Biochemist: The target is a Roadblock/LAMTOR2 domain-containing protein from Leotiomycetes fungi. Where does our 66-residue minibinder sit?

Target: MDQSSPQSSWSTTMARLSSKAGVVATVVIDSSLGSVIQTSGHYSISHSKSSQSANSARPATENGLGQLATGSSDLEELAAMVWKYVKSTEALIADIDSEDEIKLLRLRTRKHELVIAPDPKYILVVVHEISGV

Starting binder: SEEERRRIARLEANALMILELRNGRILWIYKDKDGRYMLARDDGDEVELPKDRYERLKEAIKELLQ

Predicted complex (target, then binder):
Amino acid sequence: MDQSSPQSSWSTTMARLSSKAGVVATVVIDSSLGSVIQTSGHYSISHSKSSQSANSARPATENGLGQLATGSSDLEELAAMVWKYVKSTEALIADIDSEDEIKLLRLRTRKHELVIAPDPKYILVVVHEISGV
Amino acid sequence: SEEERRRIARLEANALMILELRNGRILWIYKDKDGRYMLARDDGDEVELPKDRYERLKEAIKELLQ
């Protein structure tokens, strides 16, 4: 009767990935749509010039709702980038050896490491601060 | 095997991306000093990646890499 079983399929994996020190954010992405299912924590794209988290102009344009949450738009932007990255990486690896299947991706940035676990239904992302910061 | 341990430490330190495959193999993608993108395997093999395919991958995450 309950639906808790389908969602719990990724929750154990997310808990294991998130148990390490230095986790600052998590994202769950629908693998087919690329949309954000769930987020936690904060992540900033500090080099982005289009970052407007503290705008004084009305964010609620005539068509849009100003659903401003701290760091929410940056996490959605991160998710969109990661979704494309995963799809492109899978294509690259399959082109090199079609039998290779990716279990885990680690992507190193200047300040963070992204640990990404692709799954047929969900893509799990954990963002770690690089140690010492 | 000392050279291999040193190679793996260098890959871990310099890799742009680290891939764990379902068969247990590990791949590192790094940029060499000539600007070529290399895919290194844990068994010692290395191949040059198709540049246009790697650039497509970088495009997806370029703001994270800057």

Structural biologist: Its first strand pairs with an exposed target strand, while its second helix lies against a neighboring target helix. All structures and binding effects here are predictions, so experiments might disagree.

Biochemist: That binder is our first baseline. Its Leu49 touches target Leu92, and its Ala60 touches target Lys84 and Tyr85. Does changing leucine 49 to tyrosine and alanine 60 to serine reduce affinity?

Structural biologist: No, predicted affinity stays about level. Binder Tyr49 keeps the leucine's contact, while Ser60 only grazes the target helix.

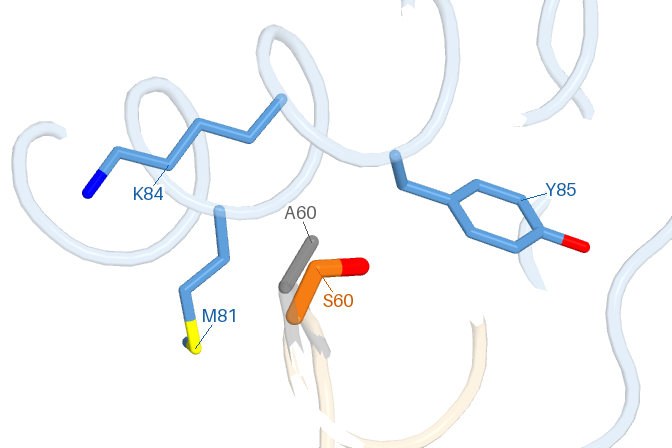
Alanine 60 to serine near target Met81, Lys84 and Tyr85, with the old side chain gray, the new orange and target residues blue. Throughout, dashed lines are the polar contacts of just the one model drawn; a bond that most other predictions lack is treated as absent in the text.

Biochemist: What happens with leucine 19 to glutamine and lysine 62 to asparagine? The leucine touches target Ile93 and Leu105; the lysine has no lasting contact.

Structural biologist: Computed affinity holds steady. Binder Gln19 meets target Thr89 and Leu105, perhaps preserving enough packing despite its polarity.

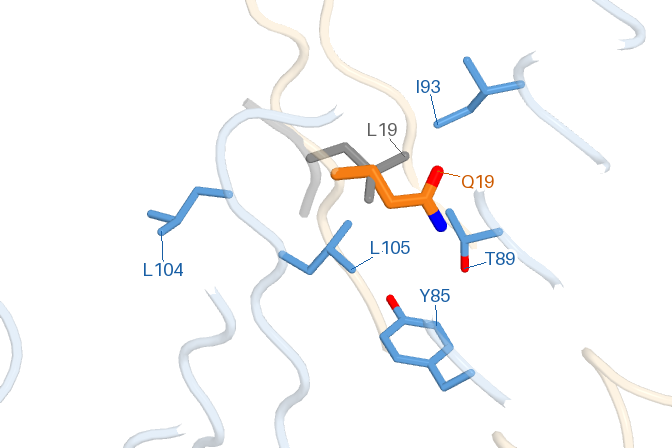
Leucine 19 to glutamine near target Thr89, Ile93 and Leu105.

Biochemist: Which way does affinity shift with asparagine 23 to serine, valine 47 to methionine and arginine 56 to glutamate? Only the asparagine reaches the target, brushing Asp100.

Structural biologist: Upward, by prediction, so this becomes the baseline. Binder Ser23 hydrogen-bonds to target Asp100 through backbone and side chain, plausibly securing its loop, though no change is tested alone.

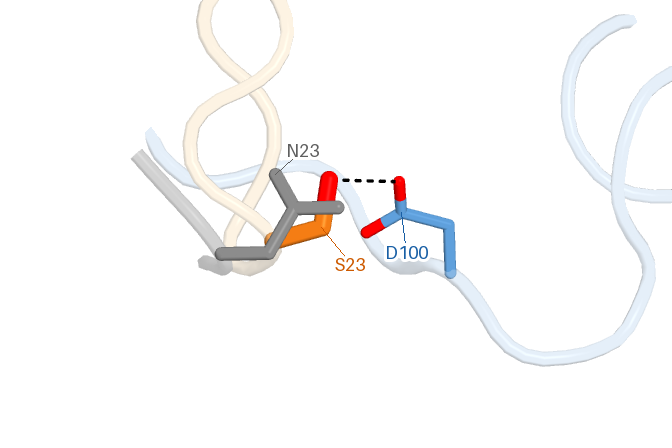
Asparagine 23 to serine beside target Asp100.

Biochemist: Are glutamate 12 to lysine, methionine 17 to alanine and glutamate 56 to asparagine likely to hurt? Respectively, the old residues hydrogen-bond to target Arg108, touch Tyr85 and Leu107, and graze Ser88.

Structural biologist: No, modelled binding is similar. Hydrogen bonds to target Arg108 disappear, but binder Ala17 still reaches target Leu107, suggesting a small residue suffices there.

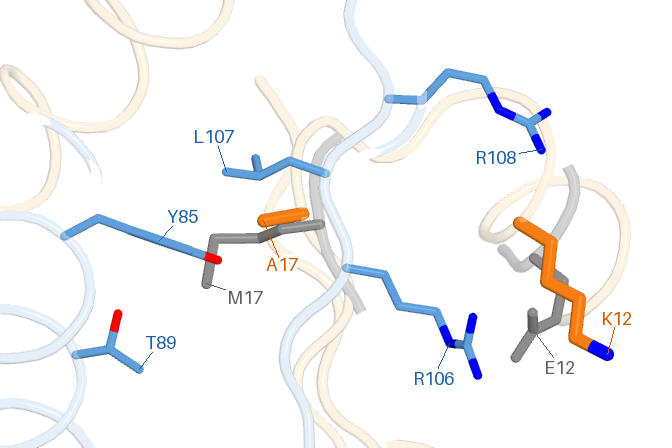
Methionine 17 to alanine and glutamate 12 to lysine near target Tyr85, Leu107 and Arg108.

Biochemist: Does leucine 19 to isoleucine with aspartate 52 to histidine outperform the baseline? The leucine touches target Thr89, Ile93 and Leu105; the aspartate has no steady partner.

Structural biologist: No, they are predicted to perform alike. Binder Ile19 loses target Ile93 but keeps the others, apparently an adequate hydrophobic substitute.

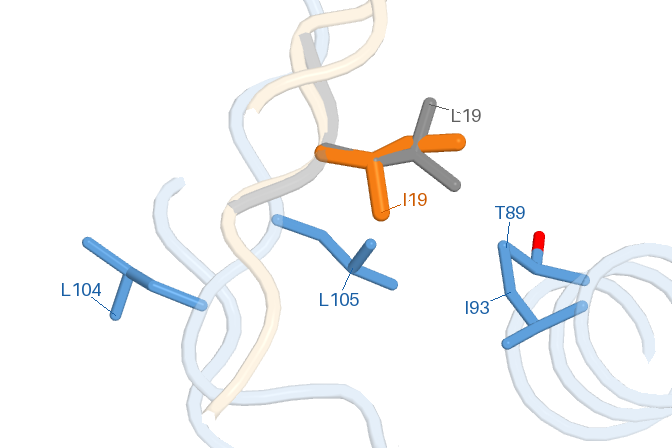
Leucine 19 to isoleucine near target Thr89, Ile93 and Leu105.

Biochemist: Do isoleucine 61 to phenylalanine and leucine 64 to phenylalanine reduce affinity? Both second-helix residues touch target Tyr85, the leucine also Met81 and Leu107.

Structural biologist: No, expected affinity hardly moves. Both rings meet target Leu107, and binder Phe64 extends to target Leu78, Thr109 and Leu114, so wider contact need not help.

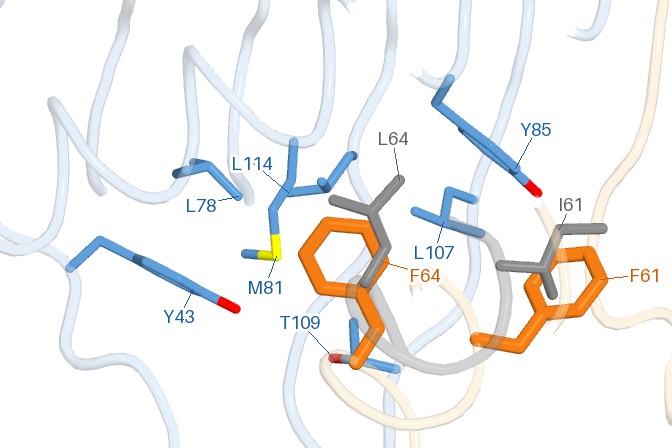
Isoleucine 61 and leucine 64, each to phenylalanine, near target Met81, Tyr85 and Leu107.

Biochemist: What happens with glutamate 20 to tryptophan and serine 23 to aspartate? The glutamate's backbone pairs with target Lys103 and Leu104; the serine bonds to target Asp100.

Structural biologist: Predicted affinity falls. The tryptophan keeps the pairing, but binder Asp23 replaces the serine's hydrogen bonds with a like charge beside target Asp100. Repulsion probably contributes.

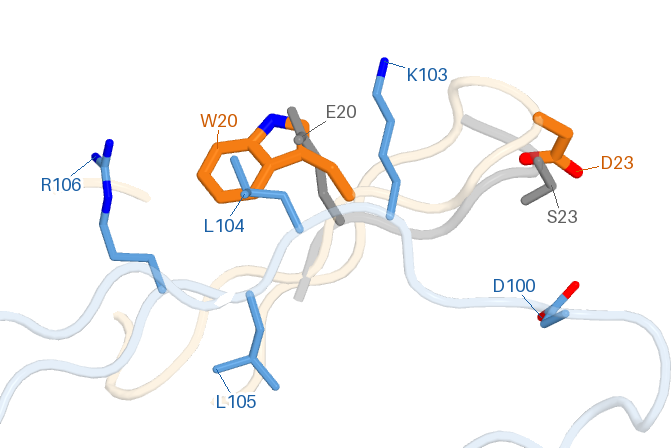
Glutamate 20 to tryptophan and serine 23 to aspartate near target Asp100, Lys103 and Leu104.

Biochemist: Predict the direction for methionine 17 to tryptophan and isoleucine 18 to aspartate. The methionine touches target Tyr85 and Leu107; the isoleucine pairs with and rests against target Arg106.

Structural biologist: Downward, in the model. Those contacts persist, and binder Asp18 even adds a salt bridge to target Arg106. Tryptophan's bulk or aspartate's poor fit in strands may be responsible.

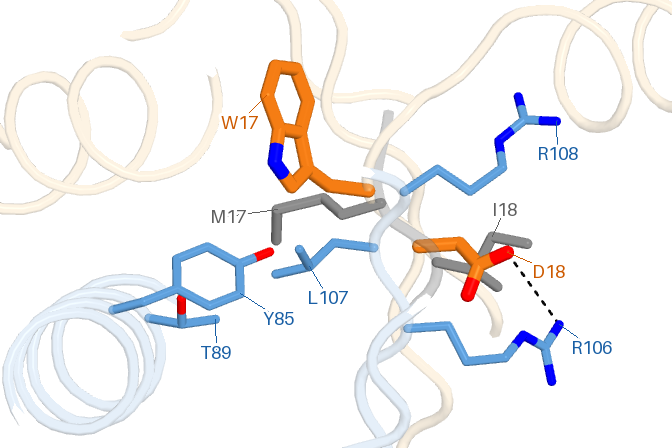
Methionine 17 to tryptophan and isoleucine 18 to aspartate near target Tyr85, Arg106 and Leu107.

Biochemist: Would isoleucine 18 to tyrosine and leucine 39 to aspartate hurt? The old residues touch target Arg106 and Ile96, respectively.

Structural biologist: Yes, predicted binding is far weaker. The tyrosine retains its partner, but binder Asp39 loses target Ile96. A charge in this hydrophobic third-strand position is probably costly.

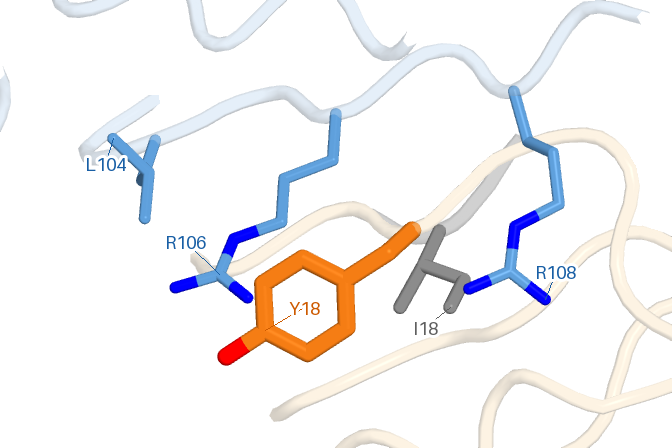
Isoleucine 18 to tyrosine near target Leu104, Arg106 and Arg108.

Biochemist: Does combining methionine 17 to serine, aspartate 45 to methionine and tyrosine 54 to leucine beat the baseline? Binder Met17 touches target Tyr85 and Leu107, the aspartate nothing steadily, and the tyrosine target Leu92 and Asp95.

Structural biologist: Yes, it is predicted to bind better and becomes the baseline. Binder Ser17 hydrogen-bonds to target Tyr85 and the Arg106 backbone, which may explain the gain. The other new residues lack steady target contacts but could act indirectly.

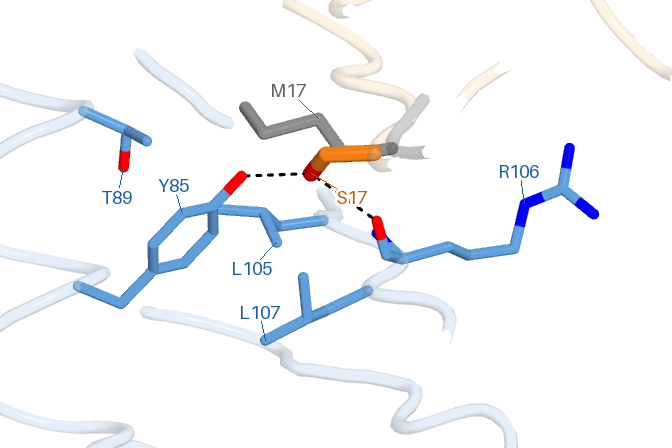
Methionine 17 to serine near target Tyr85 and Arg106.

Biochemist: Do isoleucine 18 to leucine, leucine 19 to asparagine and glutamine 66 to methionine reduce affinity? Their respective target partners are Arg106, Ile93 with Leu105, and Arg110.

Structural biologist: Yes, computed affinity drops. Packing against target Arg106 and the hydrogen bond to Arg110 vanish, while binder Asn19 puts an amide among hydrophobic neighbors. Each could contribute.

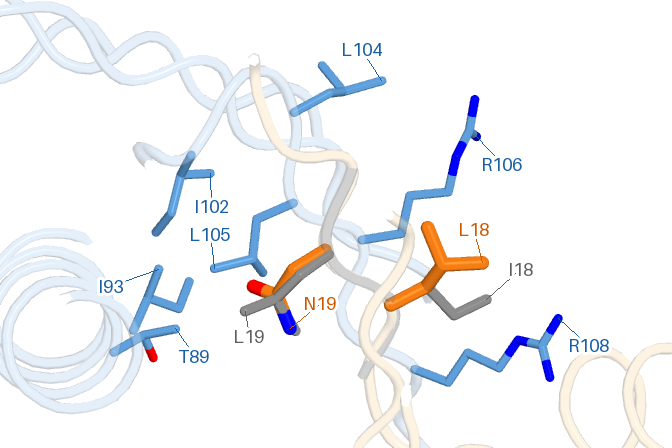
Isoleucine 18 to leucine and leucine 19 to asparagine near target Ile93, Leu105 and Arg106.

Biochemist: What happens with aspartate 52 to histidine and leucine 57 to tyrosine? The aspartate lacks a steady partner; the leucine touches target Tyr85, Ser88 and Thr89.

Structural biologist: Predicted affinity rises, giving a new baseline. Binder His52 hydrogen-bonds to target Asp95, and binder Tyr57 offers target Tyr85 both packing and a hydrogen bond. The earlier histidine design was neutral, which points toward the tyrosine without proving it.

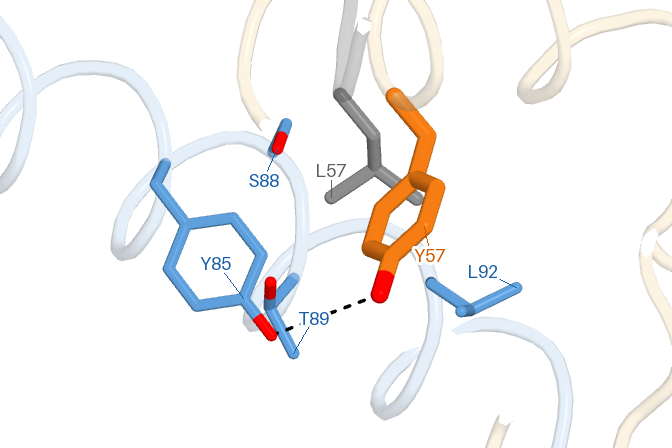
Leucine 57 to tyrosine near target Tyr85, Ser88 and Thr89.

Biochemist: Which way do alanine 15 to isoleucine, leucine 19 to isoleucine and leucine 21 to valine shift affinity? In order, they bond to target Arg108, nestle around Ile93 and Leu105, and touch Asp100 and Ile102.

Structural biologist: Downward, by prediction. Binder Ile19 keeps its contacts, but Val21 misses target Ile102, and backbone bonds to target Arg108 are lost. Since Ile19 was tolerated before, the other changes seem likelier causes.

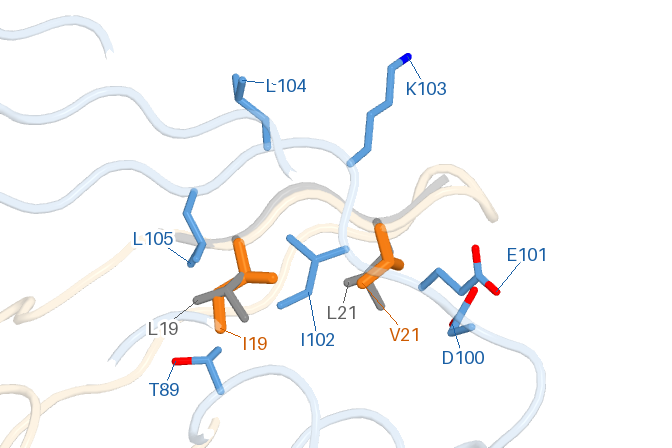
Leucine 19 to isoleucine and leucine 21 to valine near target Asp100, Ile102 and Leu105.

Biochemist: Might glutamate 12 to tyrosine, leucine 27 to asparagine and glutamate 59 to alanine hurt? The glutamates form salt bridges with target Arg106 and Lys84; the leucine grazes target Ile93.

Structural biologist: Yes, severely, in the prediction. The binder cannot be placed reliably, so new contacts are unknown. Lost salt bridges or a disturbed binder core are possible reasons.

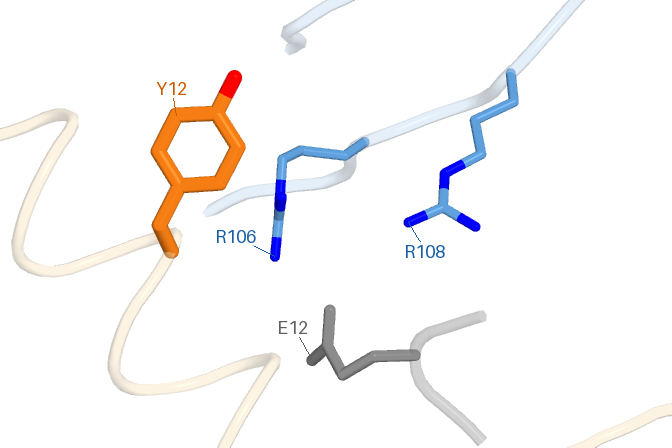
Glutamate 12 to tyrosine, overlaid on the baseline pose, near target Arg106 and Arg108.

Biochemist: Does a design with asparagine 14 to isoleucine, arginine 22 to tryptophan and isoleucine 61 to valine outperform the baseline? Respectively, the old residues brush target Arg108, form a salt bridge with Glu101, and touch Tyr85 and Leu107.

Structural biologist: No, it is predicted to underperform greatly, with no dependable bound structure. Removing the arginine's charge beside the target's acidic loop may matter.

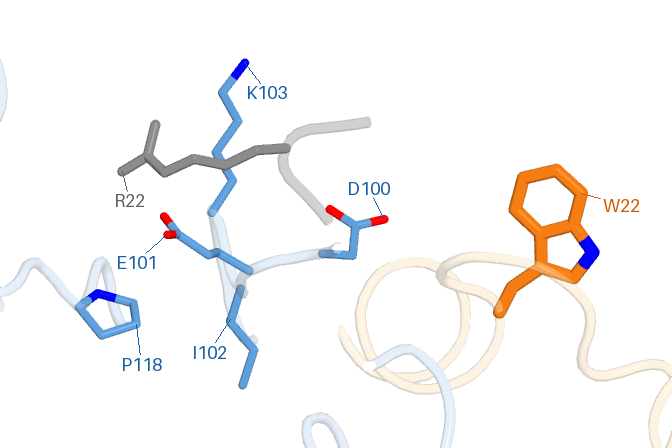
Arginine 22 to tryptophan, overlaid on the baseline pose, near target Asp100, Glu101 and Lys103.

Biochemist: Do alanine 13 to tyrosine and leucine 21 to asparagine reduce affinity? The alanine grazes target Arg108; the leucine touches target Asp100 and Ile102.

Structural biologist: Yes, modelled affinity declines. The tyrosine still only grazes. Binder Asn21 hydrogen-bonds to target Asp100 but, like valine, loses Ile102, suggesting that hydrophobic contact matters.

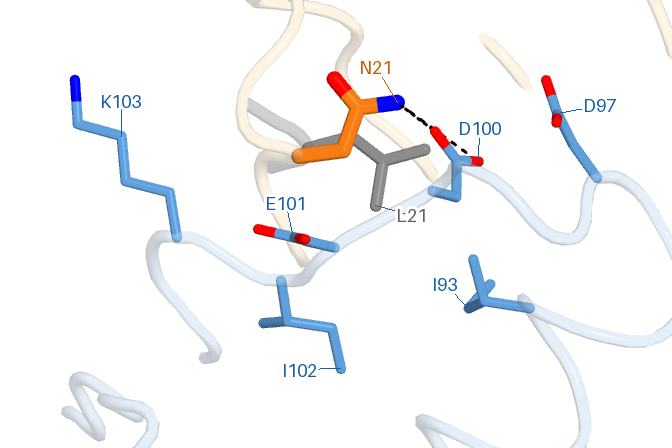
Leucine 21 to asparagine near target Asp100 and Ile102.

Biochemist: Which design is best overall?

Structural biologist: The baseline carrying Ser17, Ser23, Met45, Met47, His52, Leu54, Glu56 and Tyr57, predicted to bind far better than the start, with a confidently modelled interface.

Its sequence: SEEERRRIARLEANALSILELRSGRILWIYKDKDGRYMLARDDGMEMELPKHRLEEYKEAIKELLQ

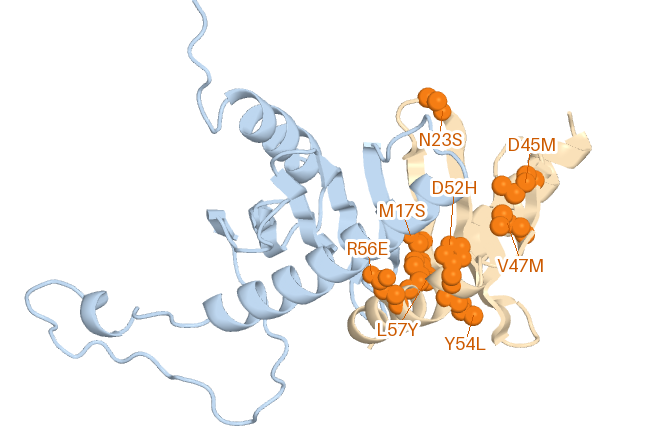
The final complex, with the target pale blue, the binder pale orange and changed side chains as orange spheres.

Biochemist: What does this target want from a binder?

Structural biologist: The predictions favor backbone pairing of binder residues 16 to 22 along target Glu101 to Arg108. Binder Ile18, Leu21 and Leu39 supply hydrophobic packing against target Arg106, Ile102 and Ile96, respectively, while binder position 19 is more forgiving.

They also favor hydroxyls: binder Ser17 and Tyr57 at target Tyr85, and binder Ser23 at target Asp100. Binder Glu12, Arg22 and Glu59 complement the charges of target Arg106, Glu101 and Lys84.

Because changes came in groups, individual lessons are tentative. In the binder, the predictions discourage aspartate at 18, 23 or 39, a smaller or polar residue at 21, and removing those salt bridges. Larger hydrophobic residues at 61 and 64 bring no expected gain.